Side-chain changes in a minibinder for the Streptomyces glycerol operon regulatory protein

The starting design was a 69-residue minibinder, modelled with two helices lying against the glycerol operon regulatory protein of Streptomyces. Every structure and binding outcome here was computed, and nothing was measured.

Target (possibly one domain of the protein): MAERIQSVERAALVLRLLASGRRPFAVSELARAMGLPQESLGGILGTLVAAGLVERDPATGKYRIGASLLHLSNGDLDTNELRARSLHSADTLAARSGESVWIATPHEDGALVIHHVFRPDDSAQVLRMGAHLPLHASAVGKTLLAFDHELDVPEKLPALTGRSITERAALAAELYEIRRRGWAAAVDEHAHGKSAIGAPLRAPSGRTVGAISIAGPTHRLTEAGHARADLAAQVMDAAGEIGRALAR

Starting binder: MIRQLRRVYRNFRNSLRGLDEYYEHQRRRFLGRGRYEQLREYEANIRRQYRKLILSFIALVALVIANNS

Predicted starting complex, target first:
Amino acid sequence: MAERIQSVERAALVLRLLASGRRPFAVSELARAMGLPQESLGGILGTLVAAGLVERDPATGKYRIGASLLHLSNGDLDTNELRARSLHSADTLAARSGESVWIATPHEDGALVIHHVFRPDDSAQVLRMGAHLPLHASAVGKTLLAFDHELDVPEKLPALTGRSITERAALAAELYEIRRRGWAAAVDEHAHGKSAIGAPLRAPSGRTVGAISIAGPTHRLTEAGHARADLAAQVMDAAGEIGRALAR
Amino acid sequence: MIRQLRRVYRNFRNSLRGLDEYYEHQRRRFLGRGRYEQLREYEANIRRQYRKLILSFIALVALVIANNS
């Protein structure tokens, strides 16, 4: 009789269930499908999440196949290529604006940061690669909502500050203005004293594949309470450069 | 099965190349300026991404083989 390693068998079954189901699962659903008590899955799911093979949605507590597994299987989104094509323009934008630069793509109900260039000074800064930003209250998020036709407005619009847009009609009006002028601003909307200006990254087809922004203190990014137009032009120029680099 | 494994490998190699380019870019940017703390942060993040990518590749290859046996 061949000896089996039970925890490896259980981990493989979790991965097969999540891959075949093509939807997030609650732990109760996984336990039922596997014929196991829920408490026996905690360690396995924790290990798979730590390895990045499974992701847990903090809002729902449900589990899904990890993004890297999905990318390797499908090949539909290549964030590594988008990042590679953005490196030079992002560095130039950071140097020109004096601010940090952020590149994000849509991921579930948020904007996933795939590239972050530190502000060009000697201050201590924290790398935010892999962070999720709110779609309704970040410049990259509002850019994606305005220009990515496949992206839906989130059901919930929580107030992160007193300046966050919390009503769907107000957000729709904001997105209309963003589409008209070609860029988005978030002034004190995600965190007090912090502002950002963003523009869409477009593939040669015209499809929006991501967003680029600068971020920094509100007093540097705004003039008379409004996002600086010269900075918006710089962000739009960088976005255009990246779009042309995606074509080559 | 062979076509599926080729596609998985091709996607893995393309992603790995993108991570390699990103790492070399950051290293060149910070080399010689005494910005080792910032480089160390990028390296730590990139190491985590390499780990996730490699583990995902191994797991997916194993799943493809198991599913076709």
């Amino acid at each position: 009789m061949a000896e089996r390693i039970q925890s490896v068998e259980r981990a493989a079954l979790v991965l097969r269930l999540l891959a075949s189901g093509r939807r997030p699962f609650a732990v109760s659903e996984l336990a039922r499908a596997m014929g196991l008590p829920q408490e026996s899955l905690g360690g396995i799911l924790g290990t798979l999440v730590a390895a990045g093979l499974v992701e847990r949605d903090p809002a729902t507590g449900k589990y899904r196949i990890g993004a890297s597994l999905l990318h390797l299987s499908n090949g539909d989104l290549d964030t590594n290529e988008l990042r590679a094509r953005s490196l030079h323009s992002a560095d130039t934008l950071a140097a020109r604006s004096g601010e940090s630069v952020w590149i994000a793509t849509p991921h579930e109900d948020g904007a996933l940061v795939i590239h972050h260039v530190f502000r060009p000074d000697d201050s201590a800064q924290v790398l935010r690669m892999g962070a999720h930003l709110p779609l309704h209250a970040s410049a990259v998020g509002k850019t994606l909502l305005a220009f990515d036709h496949e992206l839906d407005v989130p059901e919930k619009l929580p107030a992160l500050t007193g300046r966050s847009i919390t009503e769907r009609a107000a957000l729709a009006a904001e997105l209309y203005e963003i589409r008209r002028r070609g860029w988005a601003a978030a002034v004190d909307e995600h965190a007090h004293g912090k502002s950002a200006i963003g523009a869409p990254l477009r593939a040669p087809s015209g499809r929006t594949v991501g967003a680029i922004s600068i971020a920094g203190p509100t007093h540097r990014l705004t003039e008379a309470g409004h996002a600086r137009a010269d900075l918006a032009a710089q962000v739009m120029d960088a976005a255009g450069e990246i779009g042309r680099a995606l074509a080559r | 099965m062979i076509r599926q494994l080729r596609r998985v490998y091709r996607n893995f190699r393309n992603s790995l190349r993108g991570l390699d380019e990103y790492y070399e870019h950051q290293r060149r940017r910070f080399l010689g300026r005494g910005r080792y703390e910032q480089l160390r942060e990028y390296e730590a993040n990139i190491r985590r991404q390499y780990r996730k990518l490699i583990l995902s590749f191994i797991a997916l290859v194993a799943l493809v083989i198991a599913n076709n046996s």

The binder's first helix ran along target N80, R83, L87 and D91. Its second passed target F118 and L127 and ended over a leucine-rich patch including L15, L53, L69 and L72. Each step mutated the best design so far, the reference, and was compared with it.

Step 1 was L60Q, at a second-helix leucine resting against target L69, L72 and S73. All told, the variant was predicted to bind more weakly and was dropped. It could not be placed reliably on the target, probably because a polar amide suited those leucines poorly.

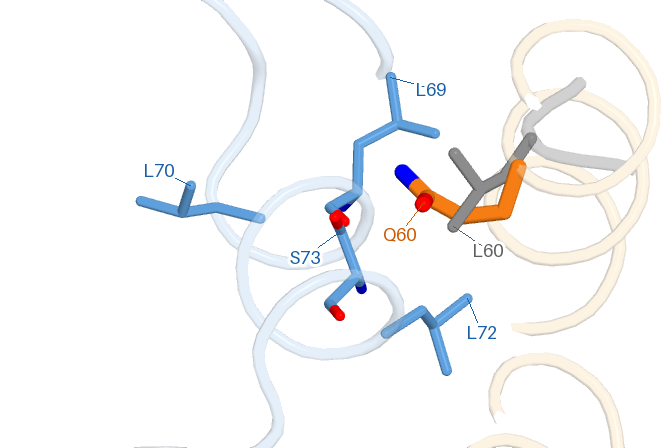
L60Q overlaid on the reference pose near target L69, L70, L72 and S73, with the old side chain gray, the new one orange and target residues blue. These views use one predicted model apiece and draw its polar contacts as dashes; the description keeps to bonds found in a majority of the models.

Step 2, L63D, changed a leucine one turn along that touched target L15 and R16. The prediction was a worse binder, so L63 stayed. No dependable bound model emerged. Aspartate might have paired with target R16, but losing nonpolar contact with L15 likely mattered more.

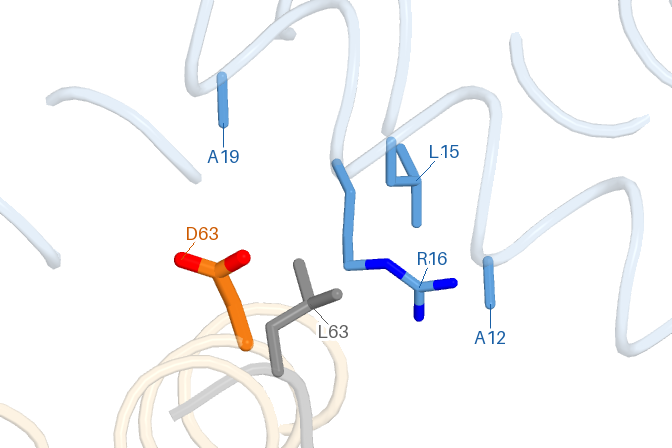
L63D overlaid on the reference pose near target A12, L15, R16 and A19.

Step 3 tried L53K, where the binder's leucine leaned on target L72. Against the reference, it lost on predicted affinity and was set aside. Its placement was uncertain, suggesting that this interface could not readily absorb a charge in place of a hydrophobic contact.

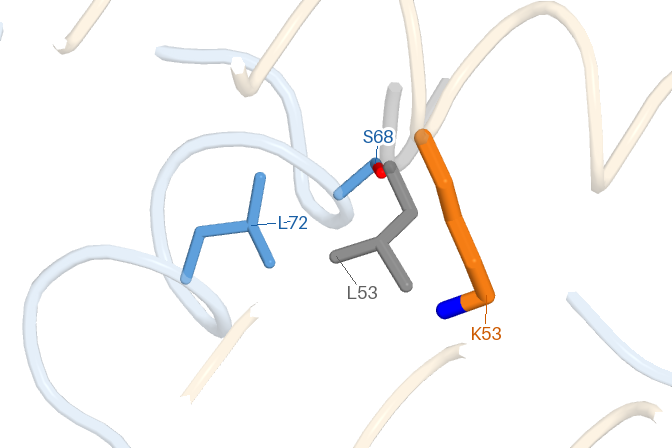
L53K beside target S68 and L72.

Step 4 was N45Y, at a second-helix asparagine touching target L127. Overall, the variant was predicted to bind far more strongly, and it became the reference. The tyrosine hydrogen-bonded to target R83 and lay against M129, so its longer reach and combination of ring and hydroxyl probably suited this mixed surface. Elsewhere, binder R35 met target F118, while binder S15 lost its hydrogen bond to target H71.

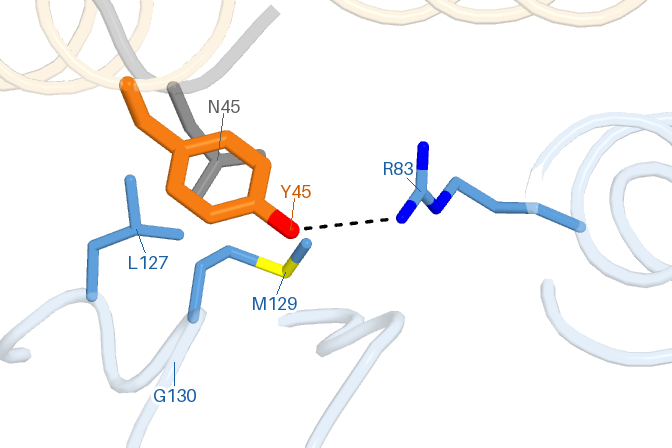
N45Y among target R83, L127, M129 and G130.

Step 5, N14R, replaced a first-helix asparagine that only grazed target E81. The computed result was a better binder, and the mutation was kept. Arginine lay against E81, formed a salt bridge with it and hydrogen-bonded to the backbone of target G75. Length and positive charge plausibly explained the gain. Binder S56 also gained a hydrogen bond to target S68, while binder L55 lost contact with target A51.

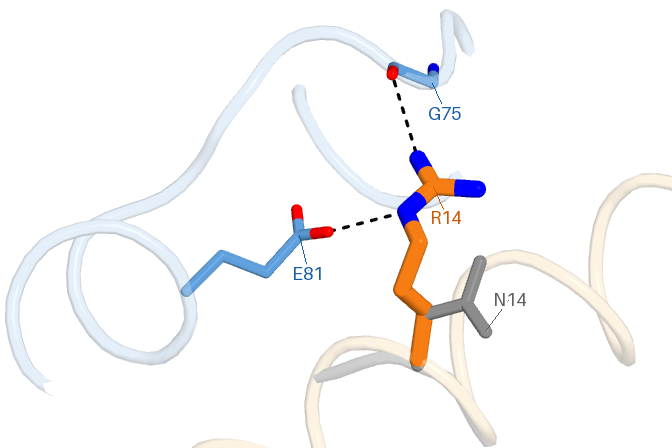
N14R beside target G75 and E81.

Step 6 was Y22S, at a first-helix tyrosine nestled among target R83, L87, H115 and M129. Against the reference, it won on predicted affinity by a wide margin and was carried forward. Serine retained only the R83 contact, but binder Q26 now met target H115, and binder R29 settled against target D91. The bulky ring may have kept the helix from seating well, at least with Y45 also reaching for target R83 and M129.

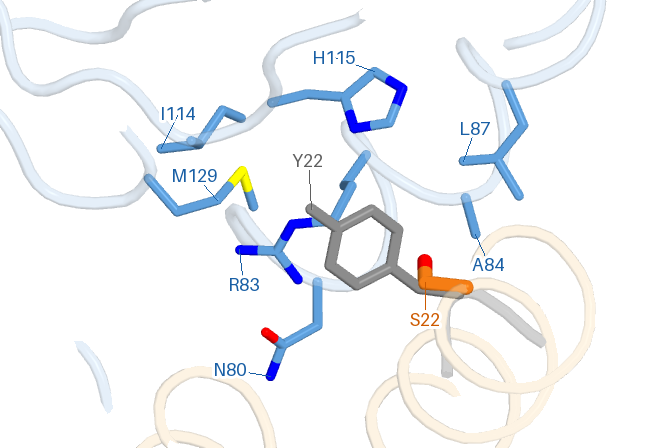
Y22S among target N80, R83, A84, L87, I114, H115 and M129.

Step 7, K52H, changed a second-helix lysine lying against target G52 and S68. On balance, the variant was expected to bind no differently, so K52 stayed. Histidine touched only G52, and binder S56 lost its hydrogen bond to target S68, apparently at little cost.

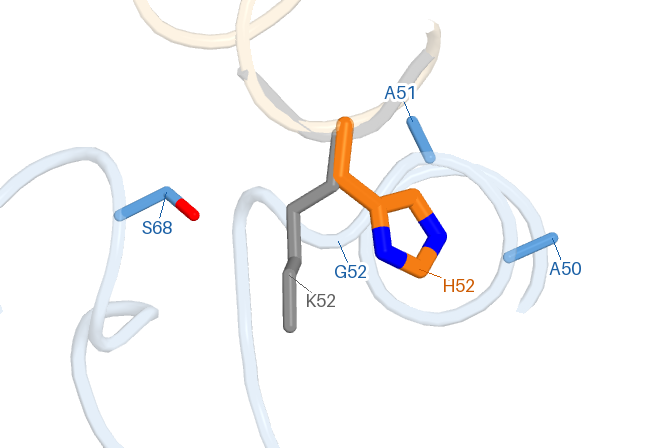
K52H near target A50, A51, G52 and S68.

Step 8 applied L53K to the current reference, in which that binder leucine still touched target L72. The prediction was no real change in binding, and the leucine was retained. Lysine kept the L72 contact, hydrogen-bonded to target S68 and formed a salt bridge with target D78. The same mutation had hurt in step 3. Perhaps the interface was now anchored well enough elsewhere to hold its position while the charge found partners.

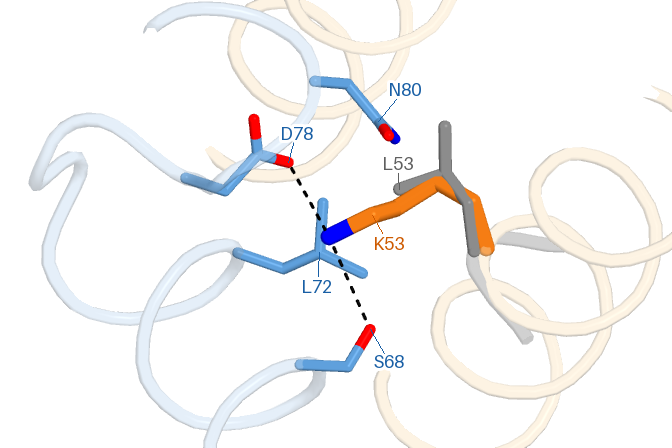
L53K among target S68, L72, D78 and N80.

Step 9 was F12Y, at a first-helix ring that just brushed target L72. It tied with the reference on modelled affinity and was not kept. Tyrosine remained equally peripheral, so its hydroxyl presumably had nothing to add.

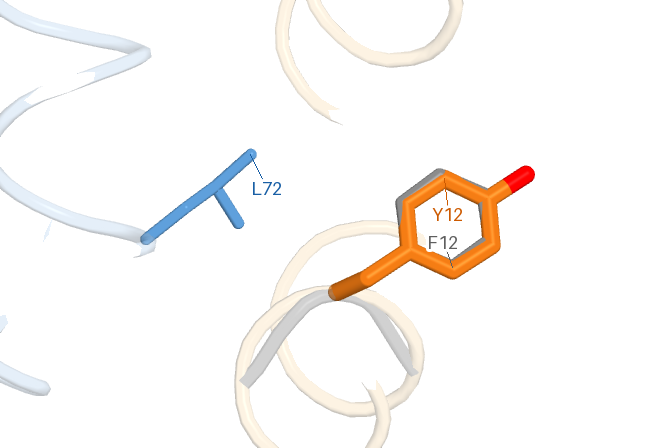
F12Y near target L72.

Step 10, K52R, returned to the binder lysine beside target G52 and S68. All told, predicted binding was about the same, and the reference stood. Arginine touched only S68. Taken with histidine, this suggested that neither contact was essential by itself.

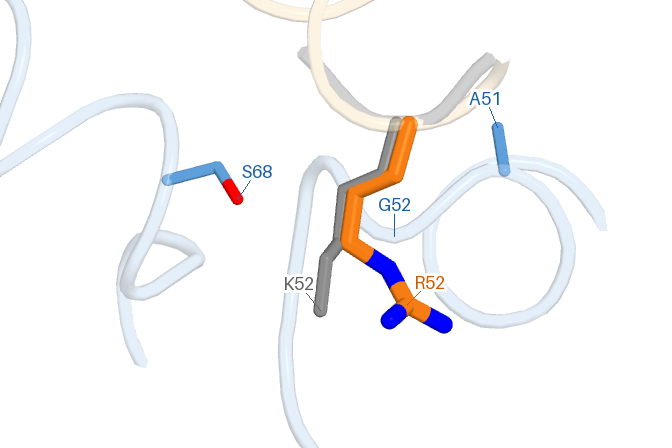
K52R near target A51, G52 and S68.

Step 11 was S15N, at a first-helix serine then hydrogen-bonded to target D78 and N80. The computed outcome was essentially unchanged binding, so serine stayed. Asparagine kept the bond to N80 and simply rested against D78, apparently an adequate substitute at this polar spot.

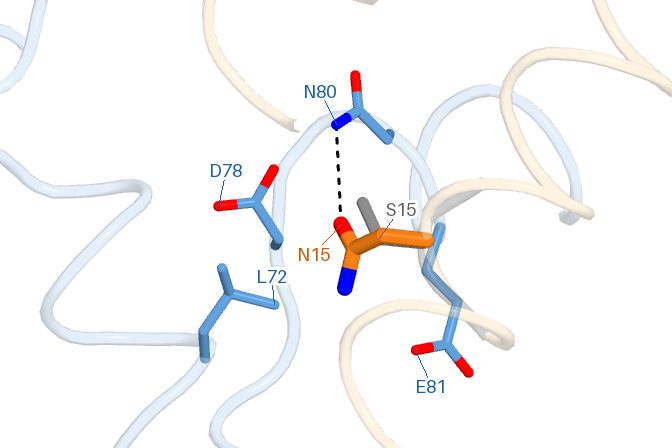
S15N among target L72, D78, N80 and E81.

Step 12, L63I, revisited the binder leucine touching target L15 and R16. Against the reference, it drew level on predicted affinity and was not adopted. Isoleucine held on to L15 alone. Set beside the aspartate result, this implied that hydrophobic character mattered more than exact shape.

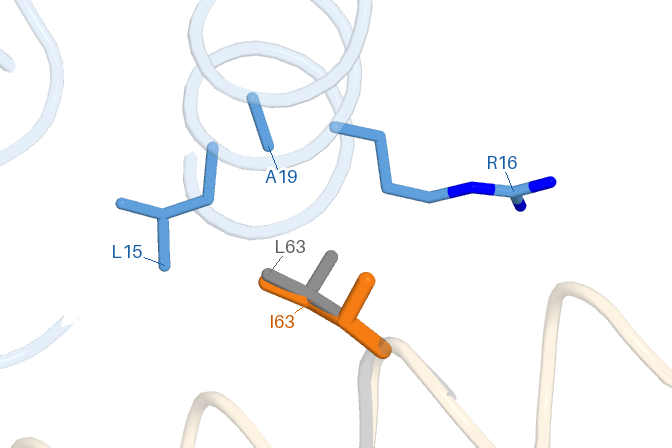
L63I beside target L15, R16 and A19.

Step 13 was H25R, at a first-helix histidine that lay on target L87 and hydrogen-bonded to D91. Overall, the variant was predicted to bind about as well, and histidine remained. Arginine kept the L87 contact and made a salt bridge with D91. Binder R29 already paired with that aspartate, which may have limited the value of another positive charge.

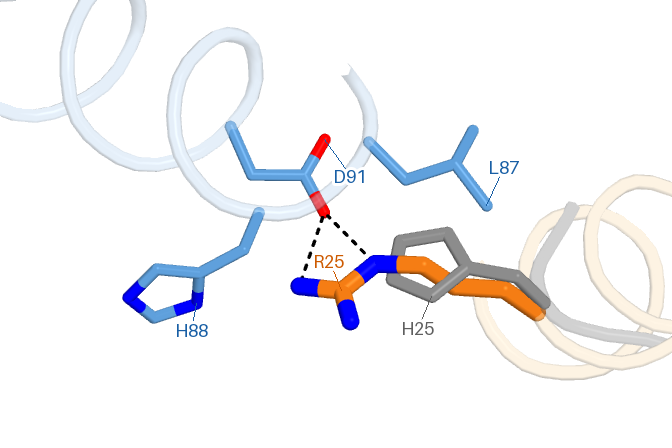
H25R beside target L87, H88 and D91.

Step 14, Q38N, shortened a second-helix glutamine resting on target F118. The prediction was no appreciable change in binding, and glutamine was kept. Asparagine still reached F118, which probably explained the tie.

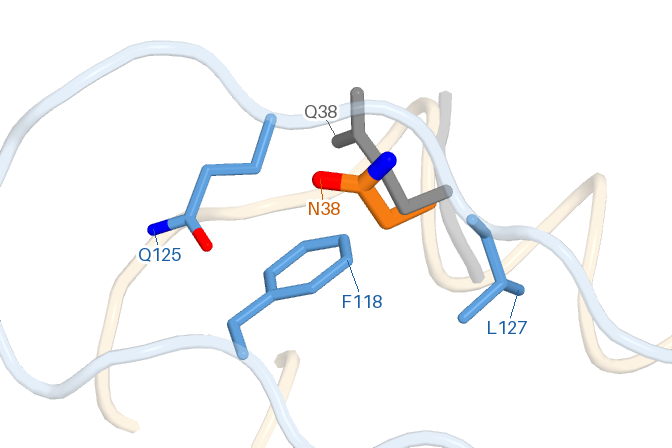
Q38N near target F118, Q125 and L127.

Step 15 was E21M, at a first-helix glutamate in marginal contact with target A84 and L87. It matched the reference on predicted affinity and was left out. Methionine likewise only skimmed them, so the added hydrophobicity seemingly went unused.

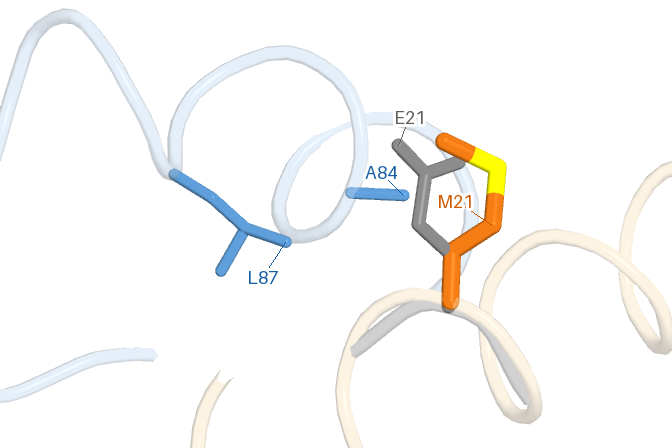
E21M near target A84 and L87.

The best design in the series was N14R+Y22S+N45Y, with a confidently modelled interface and far stronger predicted binding than the start.

Its sequence: MIRQLRRVYRNFRRSLRGLDESYEHQRRRFLGRGRYEQLREYEAYIRRQYRKLILSFIALVALVIANNS

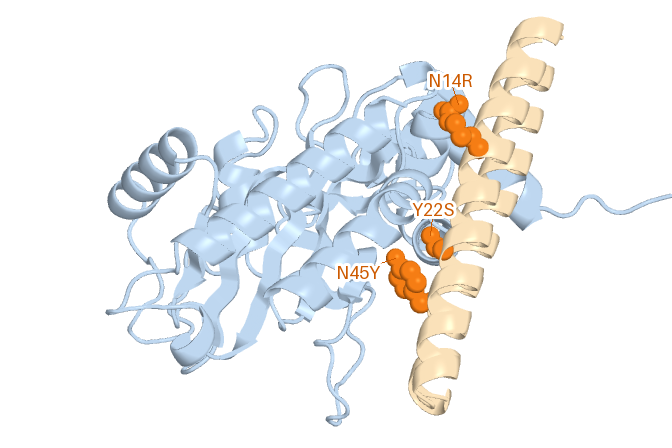
The whole final complex, with the target pale blue, the binder pale orange and the side chains of N14R+Y22S+N45Y as orange spheres.

For this target, the predictions favored nonpolar side chains at binder positions 60 and 63: leucine against target L69 and L72, and leucine or isoleucine against target L15. They also favored tyrosine at 45 for target R83 and M129, arginine at 14 for target E81 and the G75 backbone, and, with those in place, a small serine at 22. The preferred model also had polar partners for target D78 and N80 at binder position 15, and for target D91 at 25 and 29.

The swaps tried at binder positions 12, 15, 21, 25, 38 and 52 made little predicted difference. The predictions argued against a polar amide at 60, a negative charge at 63 and a bulky ring at 22. Lysine at 53 was tolerated only in the improved background, leaving leucine the safer choice.